The target is a phage protein from bacteria.

Target sequence: MKEIIKEIVSTSKRYKVQVIKRNDGFYTTEVFAWFEDYGYEYWAPIKQGLSLIDTENHAISIAIEHLKVYSGESD

Starting antibody Fv, with each chain numbered sequentially: VH: QVQLVQSGAEVKKPGASVKVSCKASGYTFRDHITHWVRQAPGQGLEWMGYIDPGIGNTKYNEKFRGKATMTSDTSASTAYMELSSLRSDDTAVYYCARLDIGGVDGVYWGQGTTVTVSS VL: DIVMTQSPSTLSASVGDRVTITCKASQDIDDDLAWYQQKPGKAPKLLISDATNLQSGVPSRFSGSGSGTEFTLTISSLQPDDFATYFCQQYYGLPYTFGQGTKLEIK

Folding the sequences together gives this model.
Amino acid sequence: MKEIIKEIVSTSKRYKVQVIKRNDGFYTTEVFAWFEDYGYEYWAPIKQGLSLIDTENHAISIAIEHLKVYSGESD
Amino acid sequence: QVQLVQSGAEVKKPGASVKVSCKASGYTFRDHITHWVRQAPGQGLEWMGYIDPGIGNTKYNEKFRGKATMTSDTSASTAYMELSSLRSDDTAVYYCARLDIGGVDGVYWGQGTTVTVSS
Amino acid sequence: DIVMTQSPSTLSASVGDRVTITCKASQDIDDDLAWYQQKPGKAPKLLISDATNLQSGVPSRFSGSGSGTEFTLTISSLQPDDFATYFCQQYYGLPYTFGQGTKLEIK
């Protein structure tokens, strides 16, 4: 069972990352992009199961870095 | 090319200690948990615990609490496990591993370090 | 701790045979189960994650099934390279625990 514990949206609002708590108590991250296809709009995952992390605060920090890396957005 | 390269085999007498090293390459060491797993001769695998080198957190299987001490040196991209007060039943192969099972980061094992404890 | 029990402990088979190895968990672990292959003197190699997901580079003759408390690893047509020891592992909770292993031997 996976539990989404936090979601962070990029500055452009075109990307987001979720921090997910696993059954074993570890955390992972998942990055999504916003798609607009033929009038249909949705989030779709672009990177899943990134890193295995043992605390929520560390997972949030890693999620921010993953969002930056995979969105291509910088300051 | 993620690699985990462990220190060489050790032969020890009862009562001694041993420190096994696990040098990581091909990835950002401080961003990934390092697990330790042992395998006694002819036996199955036992999870011993982990270290998160990014924040220094450790967690031990209760069976090995007080026996094993896990540390890391992030500047050297190296995890360590020290076994104290060695007994003959500590004879085993000790593995370090990344165990992101089901995840994109994947599963990688060190080659193992044989520790033999004999009088 | 979650106890993982494998059967059989030893299995004798011939090249071309279909074999099945069973792993039972002492509690419901959803699909948080891995299968490993291990050859003498080598570290374990991950074959299957999440009970059914074949790992990249693993031949398609390997498959996994099951959920909850009972899981199987199947090799549909044994090849000479498949003679090894096989372990299941749960990662539903810490401590991670492994089955005792199944040694697959040539008949």

The structures and effects on binding below are computed predictions, presumably reasonable but never measured.

## Variant 1

Heavy Gly54 in CDR-H2 grazes target His58, while light Tyr96 in CDR-L3 rests against target Asp24 and hydrogen-bonds to it. Does proline in place of Gly54, with isoleucine in place of Tyr96, qualify as an improvement?

Prediction: It doesn't; modelled binding falls below that of the start. The variant cannot be placed reliably on the target. Losing the tyrosine's hydrogen bond or stiffening the loop with proline could each be responsible.

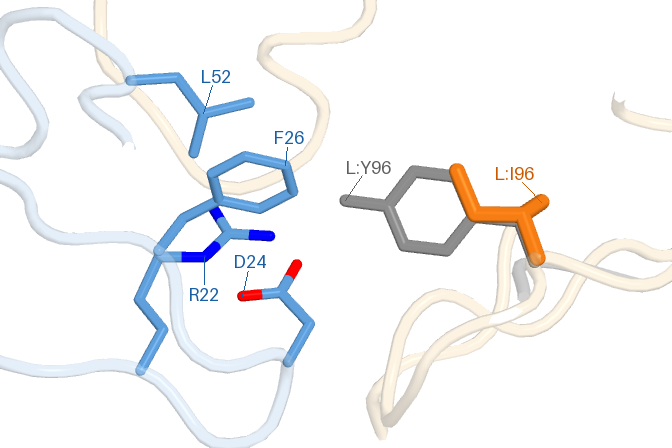
Isoleucine (orange) in place of light Tyr96 (gray), overlaid on the earlier pose, with target Arg22, Asp24, Phe26 and Leu52 in blue. In every panel, a dashed line is a polar contact in that particular model; some don't hold up in repeat predictions, and the text doesn't count them.

## Variant 2

Heavy Ile101 in CDR-H3 hydrogen-bonds through its backbone to target Arg22, and light Tyr96 engages target Asp24. Does glutamine in place of Ile101, with isoleucine in place of Tyr96, weaken or strengthen the grip?

Prediction: It greatly weakens the computed grip. Again no dependable pose emerges. The shared loss of light Tyr96 suggests that its ring and hydroxyl matter, although neither variant isolates that replacement.

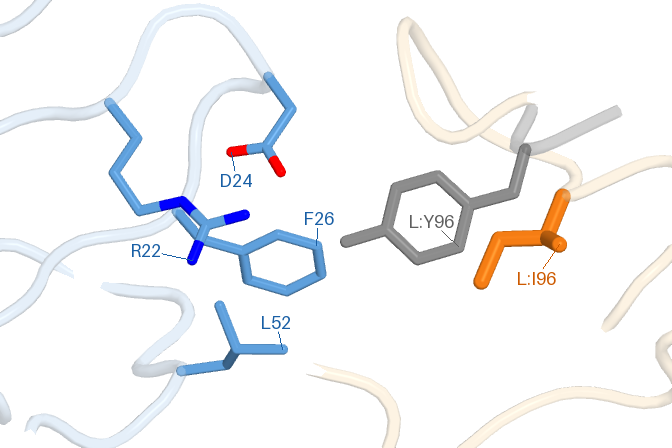
Isoleucine in place of light Tyr96, with target Arg22, Asp24, Phe26 and Leu52.

## Variant 3

Heavy Tyr50 in CDR-H2 lies against target Phe26 and Asp54, hydrogen-bonding to the latter. How would you rate arginine in place of Tyr50?

Prediction: Harmful, most likely. The new contacts are uncertain. Arginine could in principle pair with the aspartate, but it probably substitutes poorly for an aromatic ring beside target Phe26.

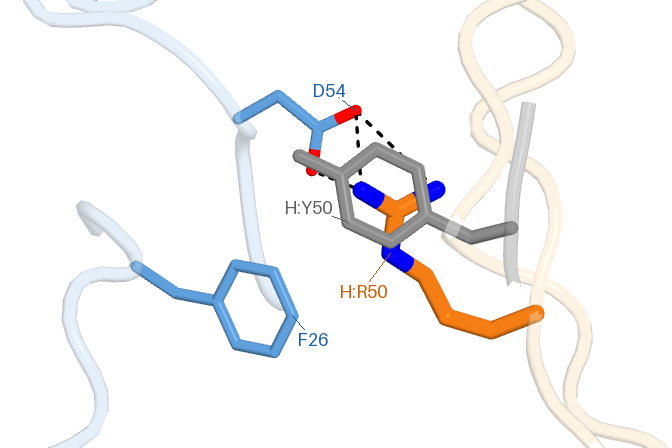
Arginine in place of heavy Tyr50, with target Phe26 and Asp54.

## Variant 4

Heavy His35 in CDR-H1 touches target Phe26. With methionine in place of His35, is the binder worse than the running best?

Prediction: No, it is expected to bind better, and this becomes the running best. Methionine touches the same phenylalanine. Its flexible, nonpolar side chain may fit that ring better than polar histidine does.

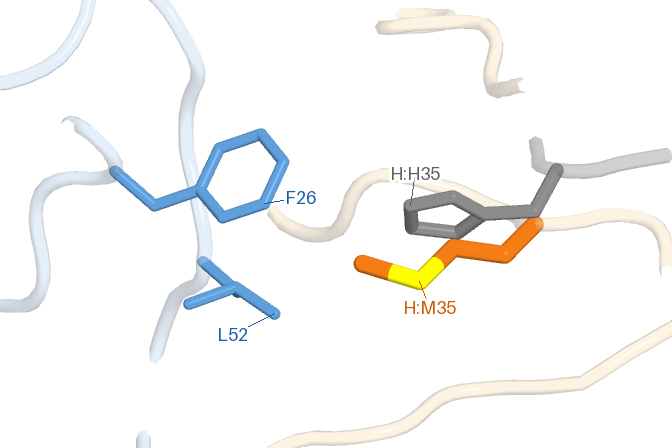
Methionine in place of heavy His35, with target Phe26 and Leu52.

## Variant 5

Heavy Ile55 in CDR-H2 contacts target His58. Light Tyr92 in CDR-L3 contacts target Asn23 and shares a backbone hydrogen bond with target Asp24. If only improvements are worth keeping, does serine in place of Ile55, with phenylalanine in place of Tyr92, qualify?

Prediction: It qualifies; modelled binding rises, and both replacements carry forward. Light Phe92 keeps the tyrosine's contacts, while heavy Ser55 hydrogen-bonds to target Asp54. Heavy Arg30 and Asp31 gain hydrogen bonds to target His58, and heavy Asp52 meets target Ile53. The small hydroxyl side chain may help the heavy loops settle, though this pair alone cannot assign credit.

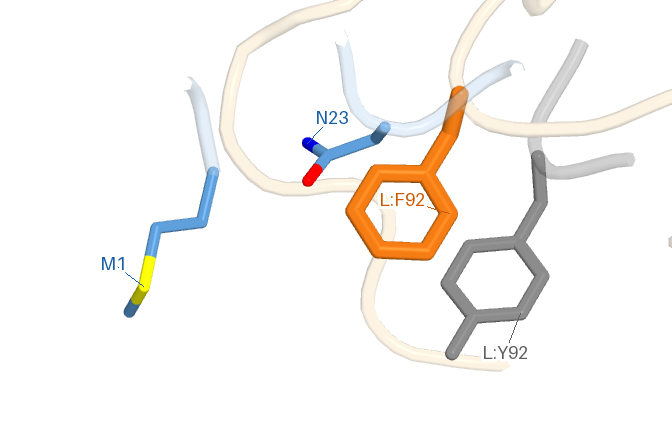
Phenylalanine in place of light Tyr92, with target Met1 and Asn23.

## Variant 6

Heavy Asp52 in CDR-H2 touches target Ile53 and Asp54, hydrogen-bonding to the latter's backbone despite their like charges. Light Asp32 in CDR-L1 hydrogen-bonds to target Asn23. Does arginine in place of Asp52, with threonine in place of Asp32, loosen or tighten the grip?

Prediction: It loosens the modelled grip. Arginine forms a salt bridge with target Asp54 and a hydrogen bond with target His58, but heavy Arg30 and Asp31 lose their bonds to that histidine. Light Thr32 makes no lasting contact. These losses may outweigh both the charge pairing and new CDR-H3 bonds to target Ser51.

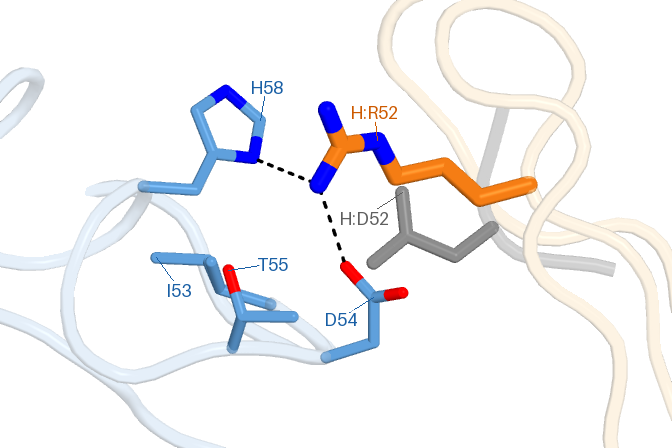
Arginine in place of heavy Asp52, with target Ile53, Asp54, Thr55 and His58.

## Variant 7

Light Phe92 sits against target Asn23 and bonds backbone to backbone with target Asp24. How would you rate tyrosine in place of Phe92?

Prediction: Neutral, most likely, so phenylalanine stays. Tyrosine keeps both contacts and adds a backbone hydrogen bond to target Asn23, while light Asp32 loses its bond there. Since either ring serves, heavy Ser55 probably accounts for the gain in variant 5.

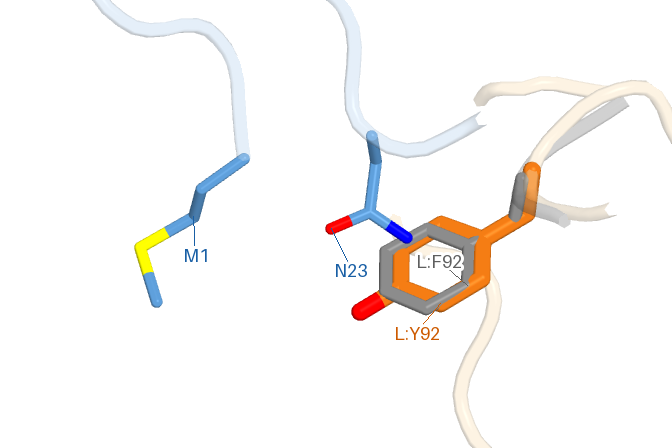
Tyrosine in place of light Phe92, with target Met1 and Asn23.

## Variant 8

Light Asp30 in CDR-L1 only brushes target Met1 and Asn23. Does serine in place of Asp30 make a worse binder than the running best?

Prediction: No, computed binding is about the same, and the replacement is not kept. Serine finds no stable partner. Target Asn23 gains a hydrogen bond from the light Phe92 backbone and loses one from light Asp32. The aspartate at light position 30 seems to contribute little.

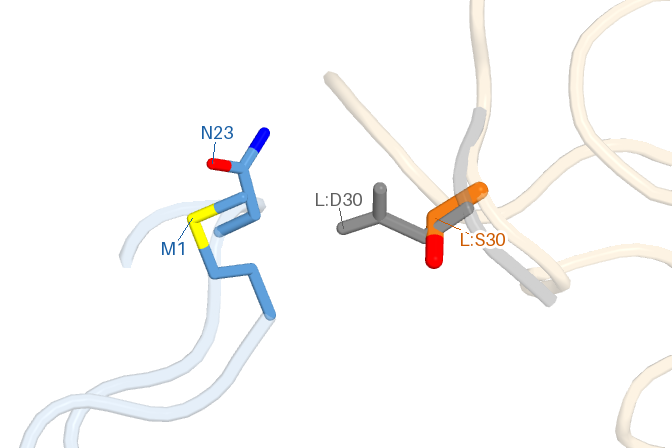
Serine in place of light Asp30, with target Met1 and Asn23.

## Variant 9

Heavy Tyr50 spans target Phe26 and Asp54, and light Leu94 in CDR-L3 leans on target Asp24 and Phe26. Does valine in place of Tyr50, with tyrosine in place of Leu94, count as an improvement?

Prediction: It doesn't; expected binding drops sharply. No trustworthy arrangement of the complex emerges. Valine lacks the tyrosine's reach and hydroxyl, and a larger residue at light position 94 may add crowding around target Phe26.

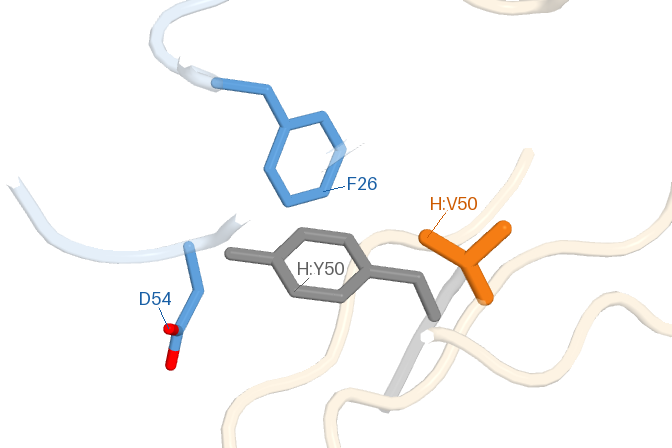
Valine in place of heavy Tyr50, with target Phe26 and Asp54.

## Variant 10

Light Phe92 contacts target Asn23 and Asp24, and light Leu94 contacts target Asp24 and Phe26. Does tyrosine in place of Phe92, with phenylalanine in place of Leu94, weaken or strengthen the grip?

Prediction: It weakens the computed grip. Both positions keep their partners, but heavy Asp31 loses its backbone bond with target Leu52, and heavy Asp52 leaves target Ile53. Light Tyr92 alone is neutral, so light Phe94 is the likelier cause, perhaps because its bulk nudges the interface.

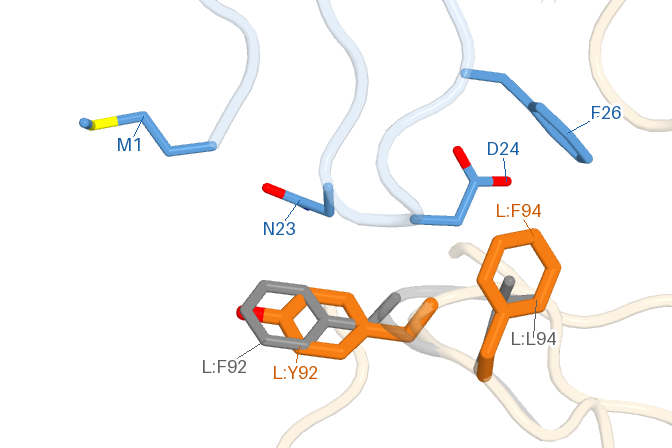
Tyrosine in place of light Phe92 and phenylalanine in place of light Leu94, with target Met1, Asn23, Asp24 and Phe26.

## Variant 11

Heavy Tyr50 still touches target Phe26 and hydrogen-bonds to target Asp54. How would you rate arginine in place of Tyr50 in the current running best?

Prediction: Very harmful, most likely. As in variant 3, the binder's position is unresolved. The replacements kept since then apparently do not relieve the need for tyrosine here.

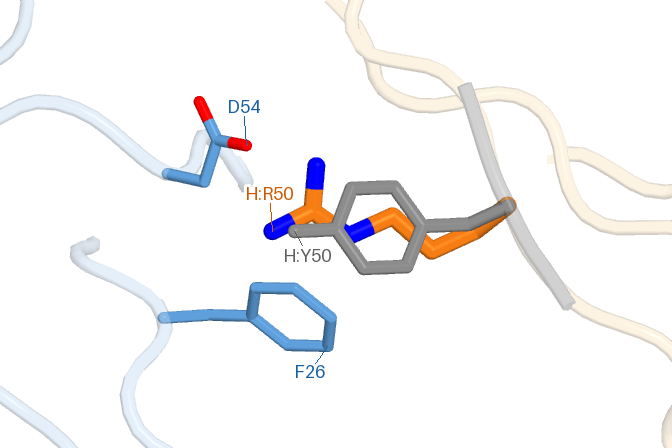
Arginine in place of heavy Tyr50, overlaid on the earlier pose, with target Phe26 and Asp54.

## Variant 12

Heavy Ile33 in CDR-H1 nestles against target Phe26, Leu52 and Ile53, sharing a backbone hydrogen bond with the leucine. Heavy Gly103 in CDR-H3 skims target Gln48 and Gly49. Is the binder worse with leucine in place of Ile33 and serine in place of Gly103?

Prediction: Yes, it is expected to bind worse. Serine gains a hydrogen bond to the backbone of target Gly49, but leucine trades target Ile53 for Asp54. Heavy positions 31 and 33 both lose their backbone bonds with target Leu52. Isoleucine's branching may fit better, though the two replacements are not separated.

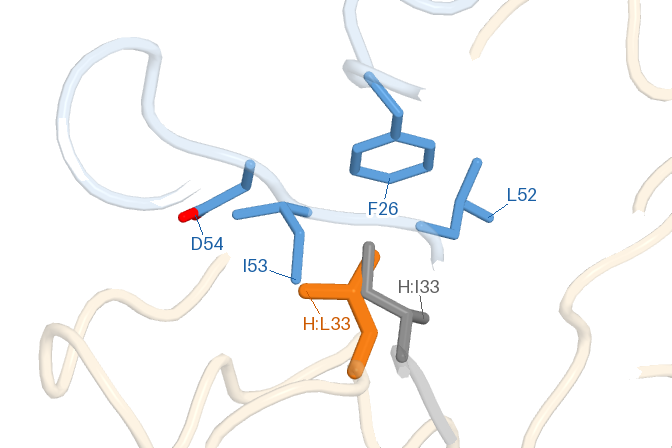
Leucine in place of heavy Ile33, with target Phe26, Leu52, Ile53 and Asp54.

## Variant 13

Heavy Asp31 in CDR-H1 hydrogen-bonds to target Leu52 and His58 and touches target Ile62. Heavy Ile33 meets target Phe26, Leu52 and Ile53. Does leucine in place of Asp31, with valine in place of Ile33, qualify as an improvement?

Prediction: It doesn't; modelled binding goes down. Heavy Leu31 retains only the contact with target Ile62, and the shorter heavy Val33 no longer reaches target Ile53. Lost hydrogen bonds, looser packing or both could explain the decline.

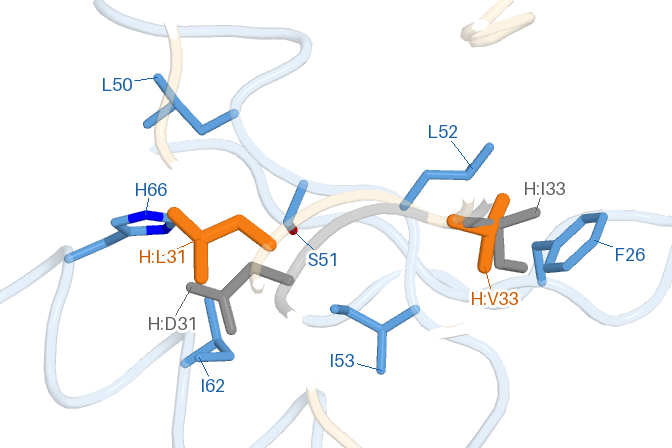
Leucine in place of heavy Asp31 and valine in place of heavy Ile33, with target residues including Phe26, Leu52, Ile53 and Ile62.

## Variant 14

Heavy His32 in CDR-H1 touches target Ser51 and hydrogen-bonds to the backbone of target Leu50. Heavy Tyr50 engages target Phe26 and Asp54. Does phenylalanine in place of His32, with threonine in place of Tyr50, loosen or tighten the grip?

Prediction: It loosens the modelled grip severely. Heavy Phe32 holds no consistent contact, and heavy Thr50 reaches only target Phe26. The binder shifts, picking up other contacts but losing hydrogen bonds to target His58. Both original side chains may help fix its orientation.

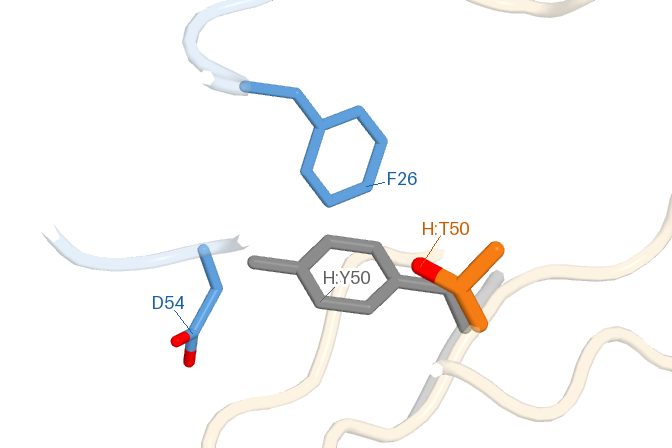
Threonine in place of heavy Tyr50, with target Phe26 and Asp54.

## Variant 15

Heavy Asp52 lies against target Ile53 and Asp54 and bonds to the latter's backbone. How would you rate phenylalanine in place of Asp52?

Prediction: Harmful, most likely. The ring removes the like-charge pairing and contacts target Asp54 and His58, but the backbone bond disappears. Heavy Arg30 and Asp31 also lose their bonds to that histidine. As with arginine, extra bulk seems to disturb the surrounding polar network.

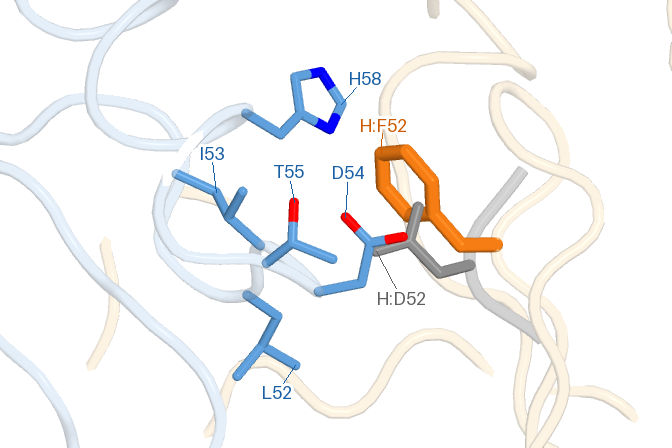
Phenylalanine in place of heavy Asp52, with target residues including Ile53, Asp54 and His58.

## Variant 16

Heavy Val104 in CDR-H3 rests on target Gln48, and their backbones hydrogen-bond. With aspartate in place of Val104, is the binder worse than the running best?

Prediction: No, it is expected to bind better, and this becomes the running best. Aspartate keeps those contacts, adds a hydrogen bond to the glutamine's backbone and reaches target Lys47. Heavy Asp105 gains contacts with target Leu50 and Ser51, while CDR-H1 trades some hydrogen bonds. The added bonding probably helps, as may the nearby positive lysine, although no salt bridge is modelled.

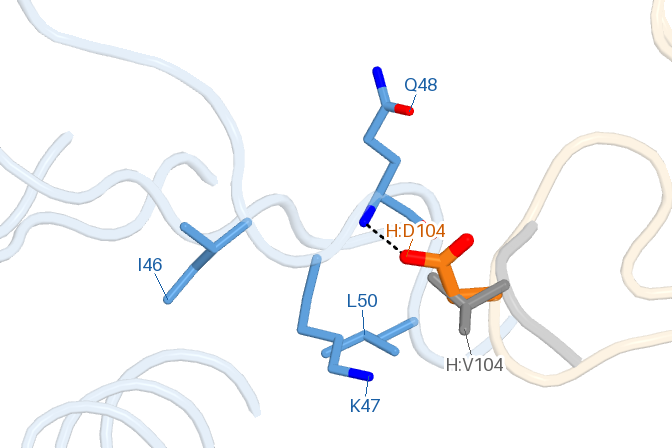
Aspartate in place of heavy Val104, with target Ile46, Lys47, Gln48 and Leu50.

## Variant 17

Heavy Asp52 still touches target Ile53 and Asp54 and bonds to the latter's backbone. Does tyrosine in place of Asp52 count as an improvement?

Prediction: It doesn't; computed binding falls steeply. Tyrosine touches target Asp54 and hydrogen-bonds to target His58, but heavy Asp31 loses its hold on target Ser51, His58 and Ile62. Once more, a large side chain appears to reach the histidine at a neighbour's expense.

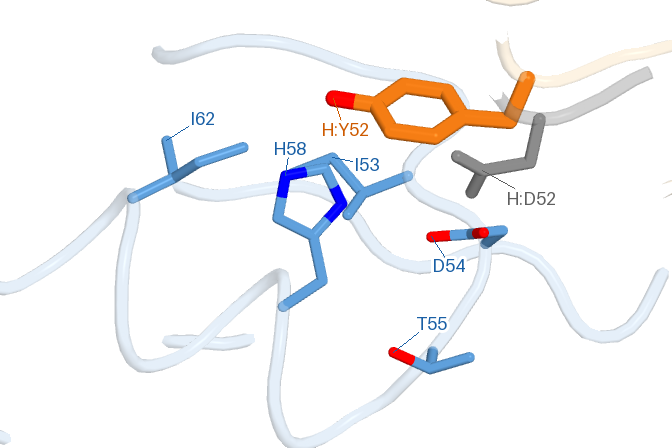
Tyrosine in place of heavy Asp52, with target residues including Asp54, His58 and Ile62.

## What this target wants

The overall best is variant 16, predicted to bind far better than the start, with a confidently modelled interface. It carries heavy Met35, Ser55 and Asp104, together with light Phe92.

Final sequence: VH: QVQLVQSGAEVKKPGASVKVSCKASGYTFRDHITMWVRQAPGQGLEWMGYIDPGSGNTKYNEKFRGKATMTSDTSASTAYMELSSLRSDDTAVYYCARLDIGGDDGVYWGQGTTVTVSS VL: DIVMTQSPSTLSASVGDRVTITCKASQDIDDDLAWYQQKPGKAPKLLISDATNLQSGVPSRFSGSGSGTEFTLTISSLQPDDFATYFCQQYFGLPYTFGQGTKLEIK

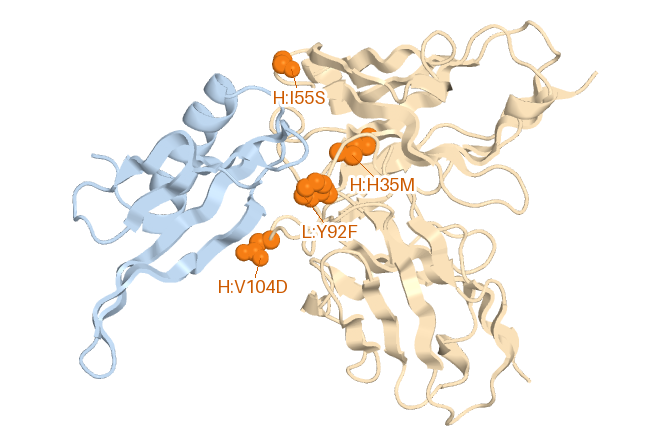
The final complex, with the target pale blue, the binder pale orange and side chains that differ from the start as orange spheres.

The predictions favor a closely fitted nonpolar patch around target Phe26: isoleucine at heavy 33, methionine at heavy 35, tyrosine at heavy 50 and leucine at light 94. Around target Asp54 and His58 they favor compact hydrogen-bonding residues, namely heavy Asp31, Asp52 and Ser55, alongside the unvaried heavy Asn57. Aspartate at heavy 104 suits the target strand at Lys47 and Gln48. Light Tyr96 appears worth keeping against target Asp24, whereas light 92 accepts phenylalanine or tyrosine and light 30 tolerates serine.

They argue most clearly against replacing heavy Tyr50 or putting a large side chain at heavy 52, even to relieve a like-charge pairing. Extra bulk at light 94 also looks unfavorable. So do the replacements at heavy 31 to 33 and light 96, though that evidence comes only from paired changes.